# Side-chain preferences of a minibinder against Arabidopsis HCS1

The surface that this 86-residue minibinder covers on chloroplastic biotin–protein ligase 1 (HCS1) of Arabidopsis thaliana comprises an exposed β-strand, a neighbouring helix and several loops. The binder's second strand pairs with the target strand, while the preceding loop and the first helix rest against the adjoining surface.

Target sequence: AMESDASCSLVLCGKSSVETEVAKGLKNKNSLKLPDNTKVSLILESEAKNLVKDDDNSFNLSLFMNSIITHRFGRFLIWSPRLSSTHDVVSHNFSELPVGSVCVTDIQFKGRGRTKNVWESPKGCLMYSFTLEMEDGRVVPLIQYVVSLAVTEAVKDVCDKKGLPYIDVKIKWPNDLYVNGLKVGGILCTSTYRSKKFNVSVGVGLNVDNGQPTTCLNAVLKGMAPESNLLKREEILGAFFHKFEKFFDLFMDQGFKSLEELYYRTWLHSEQRVIVEDKVEDQVVQNVVTIQGLTSSGYLLAVGDDNQMYELHPDGNSFDFFKGLVRRKI

Starting binder sequence: MTIKITFKIEAMKMEIEIEITVSDPEELAEIFRWLLEWAEKFGADEVEIEVRVEENGKTYKFTIKVSDPEEALRILEEIIKLIKEL

The two are predicted to dock like this:
């Protein structure tokens, strides 16, 4: 029988005294909520010695926080050994939390995928969600590309620093991460607009050490270098925020163009040929197009053998098949 | 009168929600036009619009979930008429 998660305890951890005072204020007011009227107990890290026991797979709060050198992101952490959704924690409490707060869990038993698939997170998976603000709605959807780039670059950075072989993590448009043709992660972004700002909540799942049913980074690493040291979730998350904060600053200052070259190096779709189907006078007409990159709006840019430019809006399944898509009006 | 509009779309598998609050129903036609134009720019397949009206201590709620912008506009025009009669 599947164990029902009755744990409603959230451990609050701040990088500095500023974030620690925020944590105290939240606890004193009991300000954080979960869906379904789940009772929530807020616990300061200083009070949580019995709960933060260093067992085999528990997220190491001290290791993560010692690695954080960012000015905004990852400086306030919410952790629970088991949650229904890290994304719900940060999105439902957006206004109560410092922007850039991150929620991490060891086990997520009811994750959210945008396509109605429940993301199930066994132990060993890096499951986290964090917040940011943006003002320009035209570029808000591009944030998921910045996040995926930061994940791939974080993995590369940790492997390089540890003298490990390169793990070739590829980005599948728009929000999936792959290694050797198998999915290792996904990104979920939601946003609300209020008071002239987009409040963005970002959820990330990355298979670091969980094994089945798909692959994970440590399984790939063991296949390449059986005697190697393994990757830790804390190292990757720390590196993620370091990369993300730099990329986010570039993105906000100079647009996604500043990141494009690096993005396309890890992109699964470089020069990919697909078939676009169209209906012309009662006949299905197929055109072969070659994917060139991203449009300014974040969709796929392709060029056909007819030398025409196309903006493609495929869903995940249609992207893996030759399928005709035409940009639709609403 | 207080009118709260909640507009939801999906763009590139990212869910985006816009909330607008107004007090004058005469502003609604322009707001709906702007929201539908915005959804078209991002190529959304489906739009969801909730209009919540509070008047004289009563709350009215209209919800639209459509994939056809002309049908959405026609329905929204009828909602505007209903709101003006409150």
């Amino acid at each position: 029988a599947m164990e029902s998660d009755a744990s409603c305890s959230l451990v609050l951890c701040g990088k500095s005294s500023v974030e620690t005072e925020v944590a105290k204020g939240l606890k004193n007011k009991n300000s954080l909520k979960l869906p379904d009227n789940t009772k929530v107990s807020l616990i300061l890290e200083s009070e949580a010695k019995n709960l933060v026991k260093d067992d085999d797979n528990s997220f190491n709060l001290s290791l993560f926080m010692n690695s954080i050198i960012t000015h905004r992101f990852g400086r306030f952490l919410i952790w629970s050994p088991r949650l229904s959704s890290t994304h719900d924690v940060v999105s439902h409490n957006f206004s109560e939390l410092p922007v850039g707060s991150v929620c991490v869990t060891d086990i997520q038993f009811k994750g959210r995928g945008r396509t109605k698939n429940v993301w199930e997170s066994p132990k060993g998976c890096l499951m986290y969600s964090f917040t940011l603000e943006m003002e320009d709605g035209r570029v808000v959807p591009l944030i998921q590309y910045v996040v995926s780039l930061a994940v791939t670059e974080a993995v590369k950075d940790v492997c390089d620093k540890k003298g490990l072989p390169y793990i070739d993590v590829k980005i599948k448009w728009p929000n999936d991460l792959y290694v050797n043709g198998l999915k290792v992660g996904g990104i979920l972004c939601t946003s609300t607009y209020r008071s002239k700002k987009f409040n963005v909540s970002v959820g990330v799942g990355l298979n670091v050490d969980n094994g089945q049913p798909t692959t994970c980074l440590n399984a790939v690493l063991k296949g390449m270098a059986p005697e190697s040291n393994l990757l830790k979730r804390e190292e990757i998350l720390g590196a993620f925020f370091h990369k993300f904060e730099k990329f986010f600053d570039l993105f906000m200052d100079q647009g996604f163009k500043s990141l494009e070259e690096l993005y396309y190096r890890t992109w699964l779709h470089s020069e990919q040929r697909v078939i676009v189907e169209d209906k012309v006078e009662d006949q299905v007409v197929q055109n072969v197009v070659t994917i060139q990159g991203l449009t300014s709006s974040g969709y796929l840019l392709a060029v056909g053998d007819d030398n025409q430019m196309y903006e493609l809006h495929p869903d995940g399944n249609s992207f893996d098949f030759f399928k005709g898509l035409v940009r639709r009006k609403i | 009168m207080t009118i709260k509009i909640t507009f939801k779309i999906e763009a590139m598998k990212m869910e985006i929600e816009i909330e607008i609050t107004v007090s004058d129903p005469e502003e609604l036609a322009e707001i709906f036009r702007w929201l539908l134009e915005w959804a078209e720019k991002f190529g959304a397949d489906e739009v969801e619009i909730e209009v919540r009206v509070e008047e004289n201590g009563k709350t009215y709620k209209f919800t639209i979930k459509v994939s056809d912008p002309e049908e959405a506009l026609r329905i929204l025009e009828e909602i505007i008429k209903l709101i003006k009669e409150l």

All structures and binding outcomes described here are computed, not measured. Each candidate is made from, and compared with, the best design so far, called the template. Mutations always refer to the binder.

## 1. W38L and D45E

Predicted binding is improved. On the binder's first helix, Trp38 only grazes target Gly137, whereas Leu38 settles against both Gly137 and Arg138. Binder Ile18, Trp34 and Phe42 also gain contacts, so the smaller side chain may let the surfaces fit more closely. Loop residue 45 has no stable contact in either form, though its contribution cannot be separated. Both mutations enter the template.

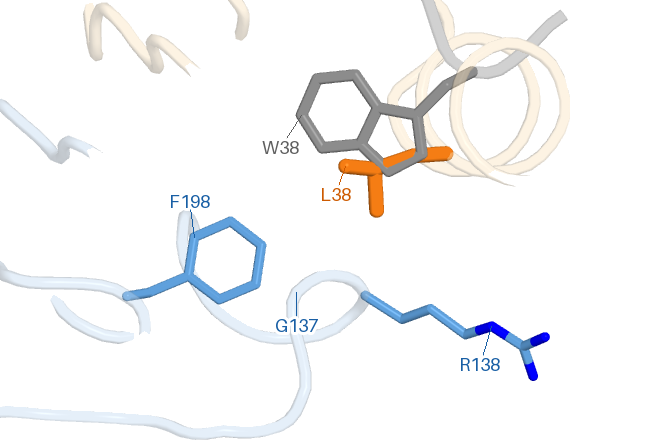
W38L beside target Gly137, Arg138 and Phe198, with the old side chain gray, the new one orange and target residues blue. Dashes in these pictures mark polar contacts in a single prediction; the text counts only contacts that most of the models share.

## 2. I16F and E45D

Predicted affinity is far lower. Ile16, on the pairing strand, lies against target Pro141, Ser191 and Phe198; phenylalanine touches Val140 and Pro141 but gives up the other two. Residue 45 remains free, suggesting that the rigid ring fits poorly between the target's helix and sheet.

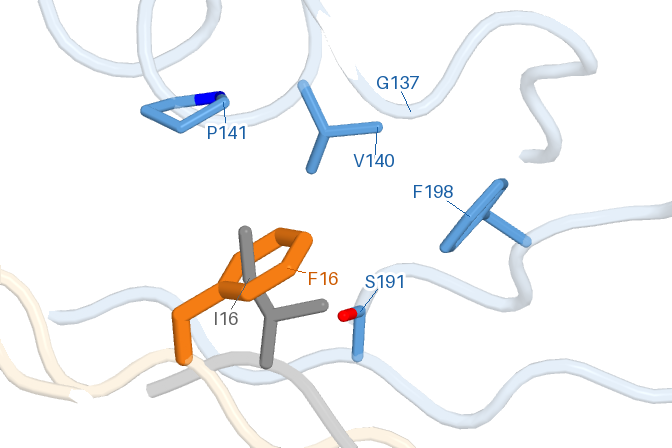
I16F among target Val140, Pro141, Ser191 and Phe198.

## 3. L38F and E45D

This candidate is probably inferior by the score. Phe38 keeps target Gly137 but exchanges Arg138 for Phe198, while Asp45 finds no partner. The binder shifts, and its Ile16 and Ile18 both lose Phe198, perhaps because the new ring competes for that surface.

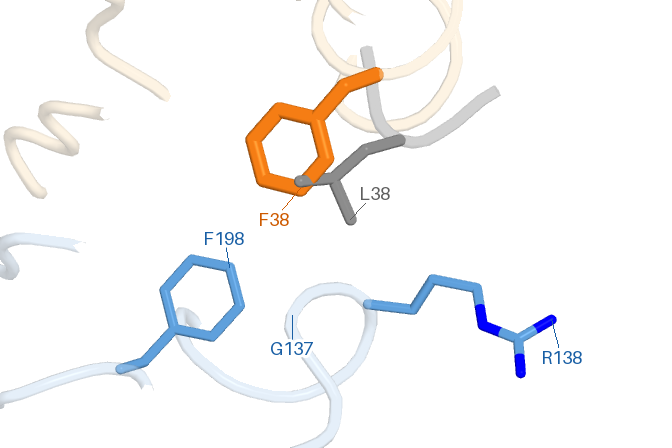
L38F with target Gly137, Arg138 and Phe198.

## 4. M12L and E45D

Predicted binding is essentially unchanged, and the template stays. Like methionine, leucine at this loop position contacts target Pro141, Trp173, Gly298 and Tyr299 and hydrogen-bonds through its backbone to Gln144, although it trades Ser297 for Tyr145. The largely nonpolar pocket appears to accept either side chain. Asp45 forms a salt bridge with target Arg328, without net benefit to the candidate.

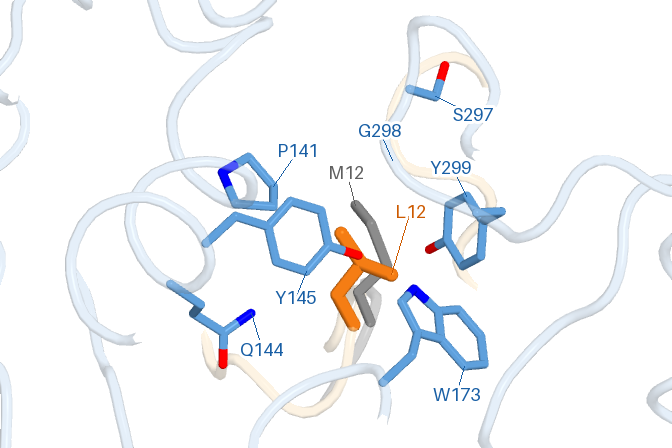
M12L among target Pro141, Tyr145, Trp173 and Tyr299.

## 5. E17W and E45D

The pair reduces predicted binding. Glu17 makes backbone hydrogen bonds with target Ser191 and Tyr193, at the centre of the strand pairing. The mutant docks differently, with Trp17 against target Arg114 and Leu188, its backbone bonded to Gln144, and Asp45 unengaged. Loss of the pairing at position 17 plausibly outweighs the new packing.

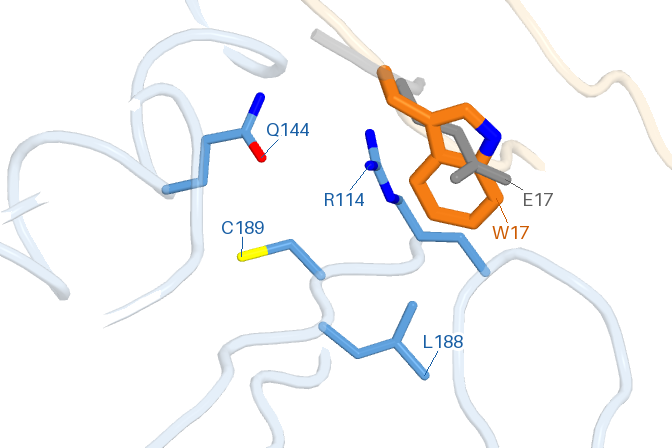
E17W near target Arg114, Gln144 and Leu188, with the old binder laid onto the new pose.

## 6. I16L and E45D

Predicted affinity is slightly higher. Leu16 retains target Ser191 and Phe198 and reaches Thr192 in place of Pro141. Asp45 now hydrogen-bonds to target His313, and the backbone of binder Gly43 to target Tyr299, although binder Met14 and Ile18 lose some packing. Either mutation could account for the small gain, and both are carried forward.

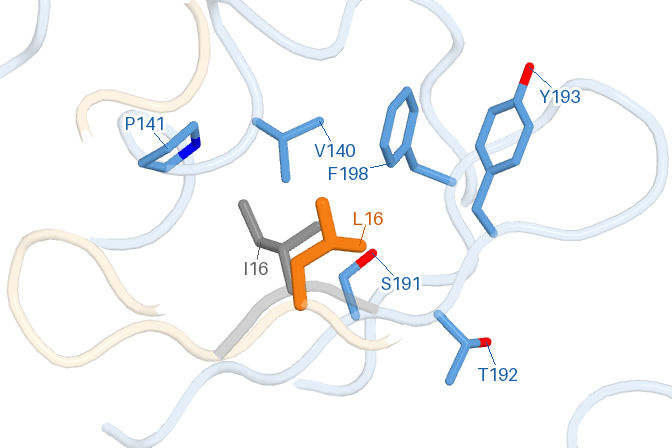
I16L with target Pro141, Ser191, Thr192 and Phe198.

## 7. M12F and L16I

Here predicted binding is probably reduced. Phe12 adds target Tyr145 and Pro174 and loses Ser297, while Ile16 returns from Thr192 to Pro141. Backbone hydrogen bonds from binder Glu15 to target Cys189 and from binder Gly43 to target Tyr299 disappear, but other contacts form. These mixed changes do not clearly explain the result.

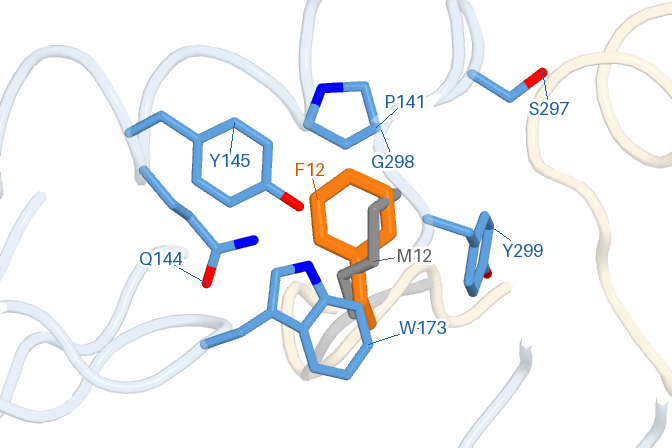
M12F among target Pro141, Tyr145, Trp173 and Tyr299.

## 8. L16M

By the score, this candidate is about level with the template, which keeps Leu16. Met16 holds target Phe198 but turns from Ser191 and Thr192 on the strand toward Gly137, Val140 and Pro141 on the helix. A flexible hydrophobic chain can apparently exchange one set of neighbours for another at little cost.

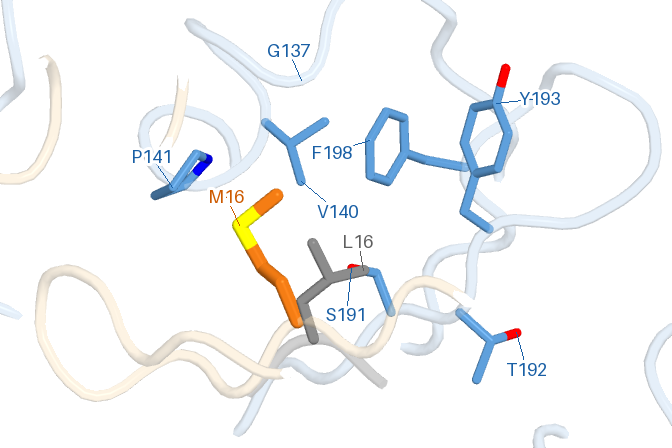
L16M with target Gly137, Val140, Pro141, Ser191 and Phe198.

## 9. L16I and V47L

The combination is superior by the score and becomes the template. Ile16 again touches target Pro141 instead of Thr192; binder Met14 recovers target Gln144 and Thr190, and binder Ile18 recovers Phe198. Residue 47, on the third strand, has no lasting target contact as valine or leucine. It might act through the binder's own fold, so the gain cannot be assigned to Ile16 alone.

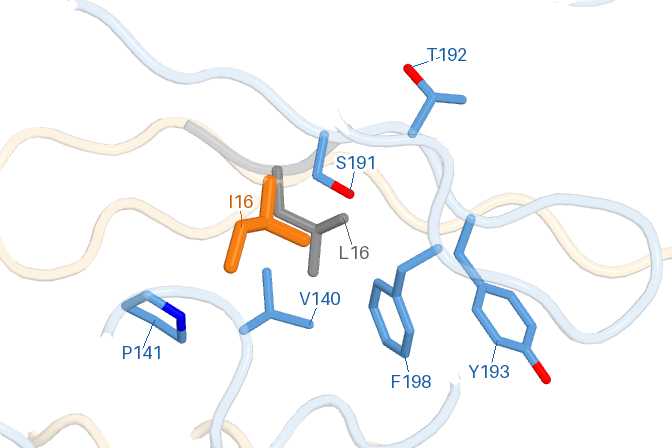
L16I beside target Pro141, Ser191, Thr192 and Phe198.

## 10. E15Y and L47V

Predicted binding is greatly reduced. Glu15 pairs through its backbone with target Ser191 in the template, but the mutant cannot be placed reliably on the target, leaving no new contacts to interpret. Since earlier templates tolerate Val47, the likelier cause is the bulky aromatic residue in the pairing strand.

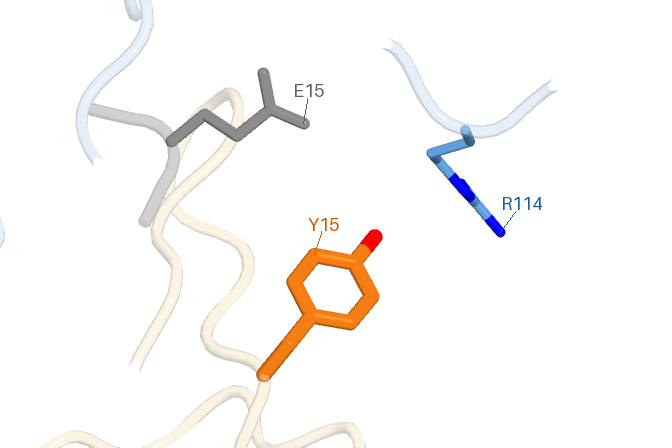
E15Y near target Arg114, with the old binder laid onto the new pose.

## 11. K41Y and L47V

Predicted affinity is higher, and both mutations pass into the template. On the first helix, Tyr41 meets the same target residues as lysine, Arg138 and Ser297, and residue 47 stays out of contact. The contacts alone therefore offer no explanation. Plausibly, tyrosine removes a positive charge beside the arginine and gives it an aromatic face to lie against.

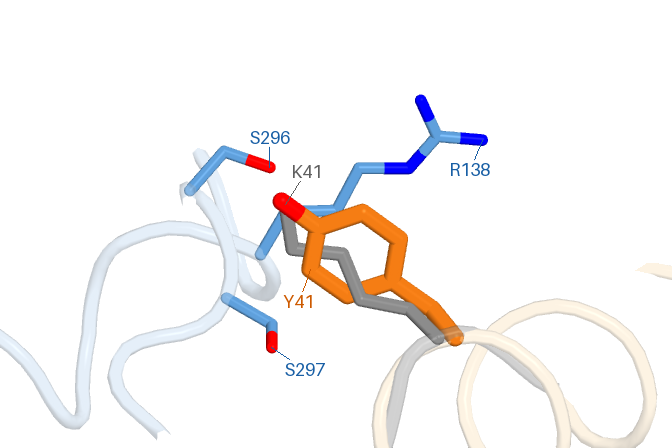
K41Y beside target Arg138, Ser296 and Ser297.

## 12. Y41K and V47I

This candidate is far inferior by the score. Lys41 touches target Arg138 but not Ser297, and Ile47 makes no stable contact. Binder Ile16 and Phe42 lose packing, and Glu19 loses its backbone pairing with target Tyr193. Charge repulsion at Arg138 may loosen the interface, although an effect of Ile47 is not excluded.

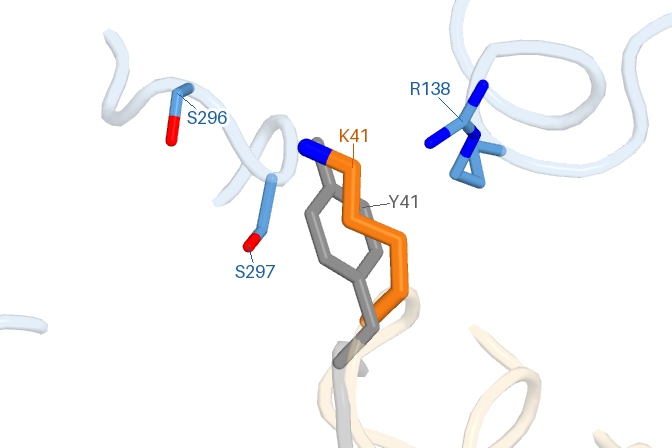
Y41K with target Arg138, Ser296 and Ser297.

## 13. Y41Q

On its own, this mutation lowers predicted affinity. Gln41 stays against target Arg138 and hydrogen-bonds to its backbone, but loses Ser297; binder Ile16 and Phe42 also shed contacts. Because glutamine is neutral, the comparison suggests that the tyrosine ring contributes something beyond the absence of positive charge.

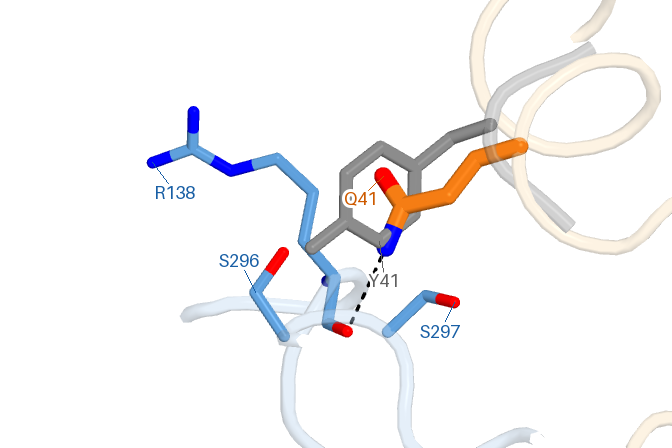
Y41Q beside target Arg138, Ser296 and Ser297.

## 14. K8I and Y41K

Predicted binding is sharply reduced. Residue 8, on the first strand, has no persistent target contact before or after. Lys41 again keeps only target Arg138, while binder Ile16 loses target Val140 and binder Phe42 loses Ser297. The recurring pattern points to removal of the tyrosine, though K8I may contribute.

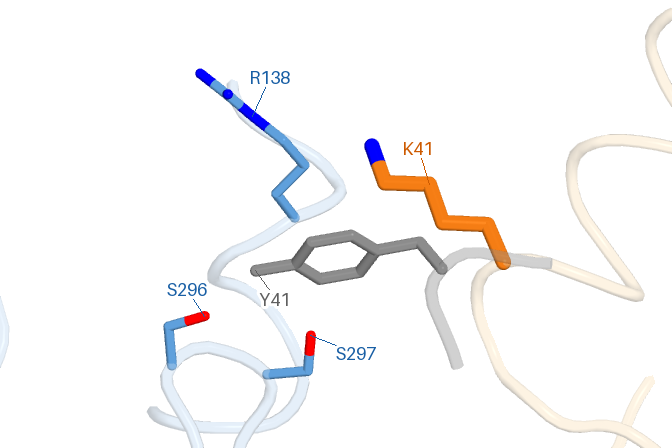
Y41K near target Arg138, Ser296 and Ser297.

## 15. I18L and Y41K

Predicted affinity is much lower. In the template, Ile18 rests on target Tyr193 and Phe198, and Tyr41 on Arg138 and Ser297; for the mutant, no dependable binding arrangement emerges. Replacing a β-branched, strand-favouring residue may compound the loss of tyrosine, but the two effects cannot be separated.

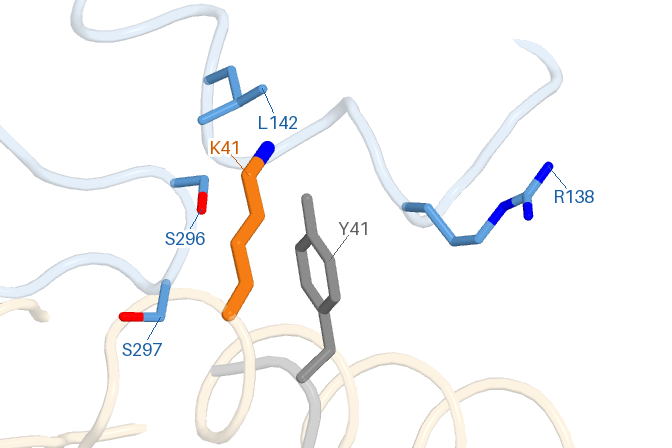
Y41K with target Arg138, Leu142, Ser296 and Ser297.

## The resulting design and its interface

Candidate 11 is the best overall, with a confidently modelled interface and predicted binding far improved over the starting design. It differs from that design only by W38L and K41Y.

Final binder sequence: MTIKITFKIEAMKMEIEIEITVSDPEELAEIFRWLLELAEYFGADEVEIEVRVEENGKTYKFTIKVSDPEEALRILEEIIKLIKEL

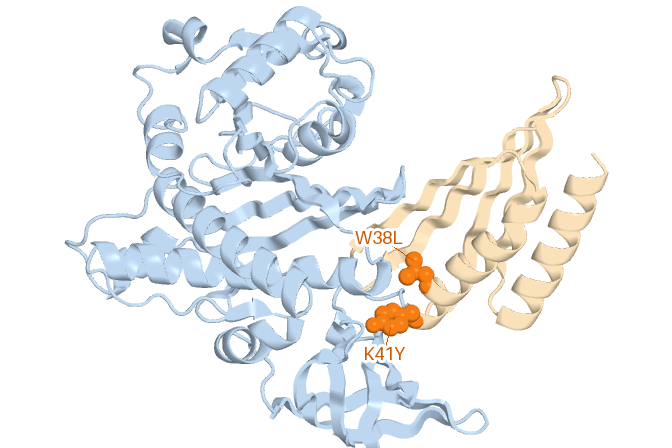
The whole final complex, with the target pale blue, the binder pale orange and the side chains changed by W38L and K41Y as orange spheres.

The predictions favour a binder whose residues 15, 17 and 19 pair through the backbone with target Ser191 and Tyr193, with Glu19 also forming a salt bridge to Arg194. Hydrophobic side chains support this pairing: methionine or leucine at 12 beside target Trp173 and Tyr299, methionine at 14 between the target's helix and strand, and isoleucine at 16 and 18 against target Phe198. Leucine and methionine also appear acceptable at 16.

On the binder's helix, Trp34 covers target Tyr193 and Phe198, and Phe42 lies against the target helix. The favoured residues around target Gly137 and Arg138 are a moderately sized leucine at 38 and an aromatic tyrosine at 41.

The predictions disfavour glutamine at 41. On the less direct evidence of paired mutations, they also disfavour lysine there, large aromatic residues at 15, 16 and 17, probably phenylalanine at 12 or 38, and possibly leucine at 18.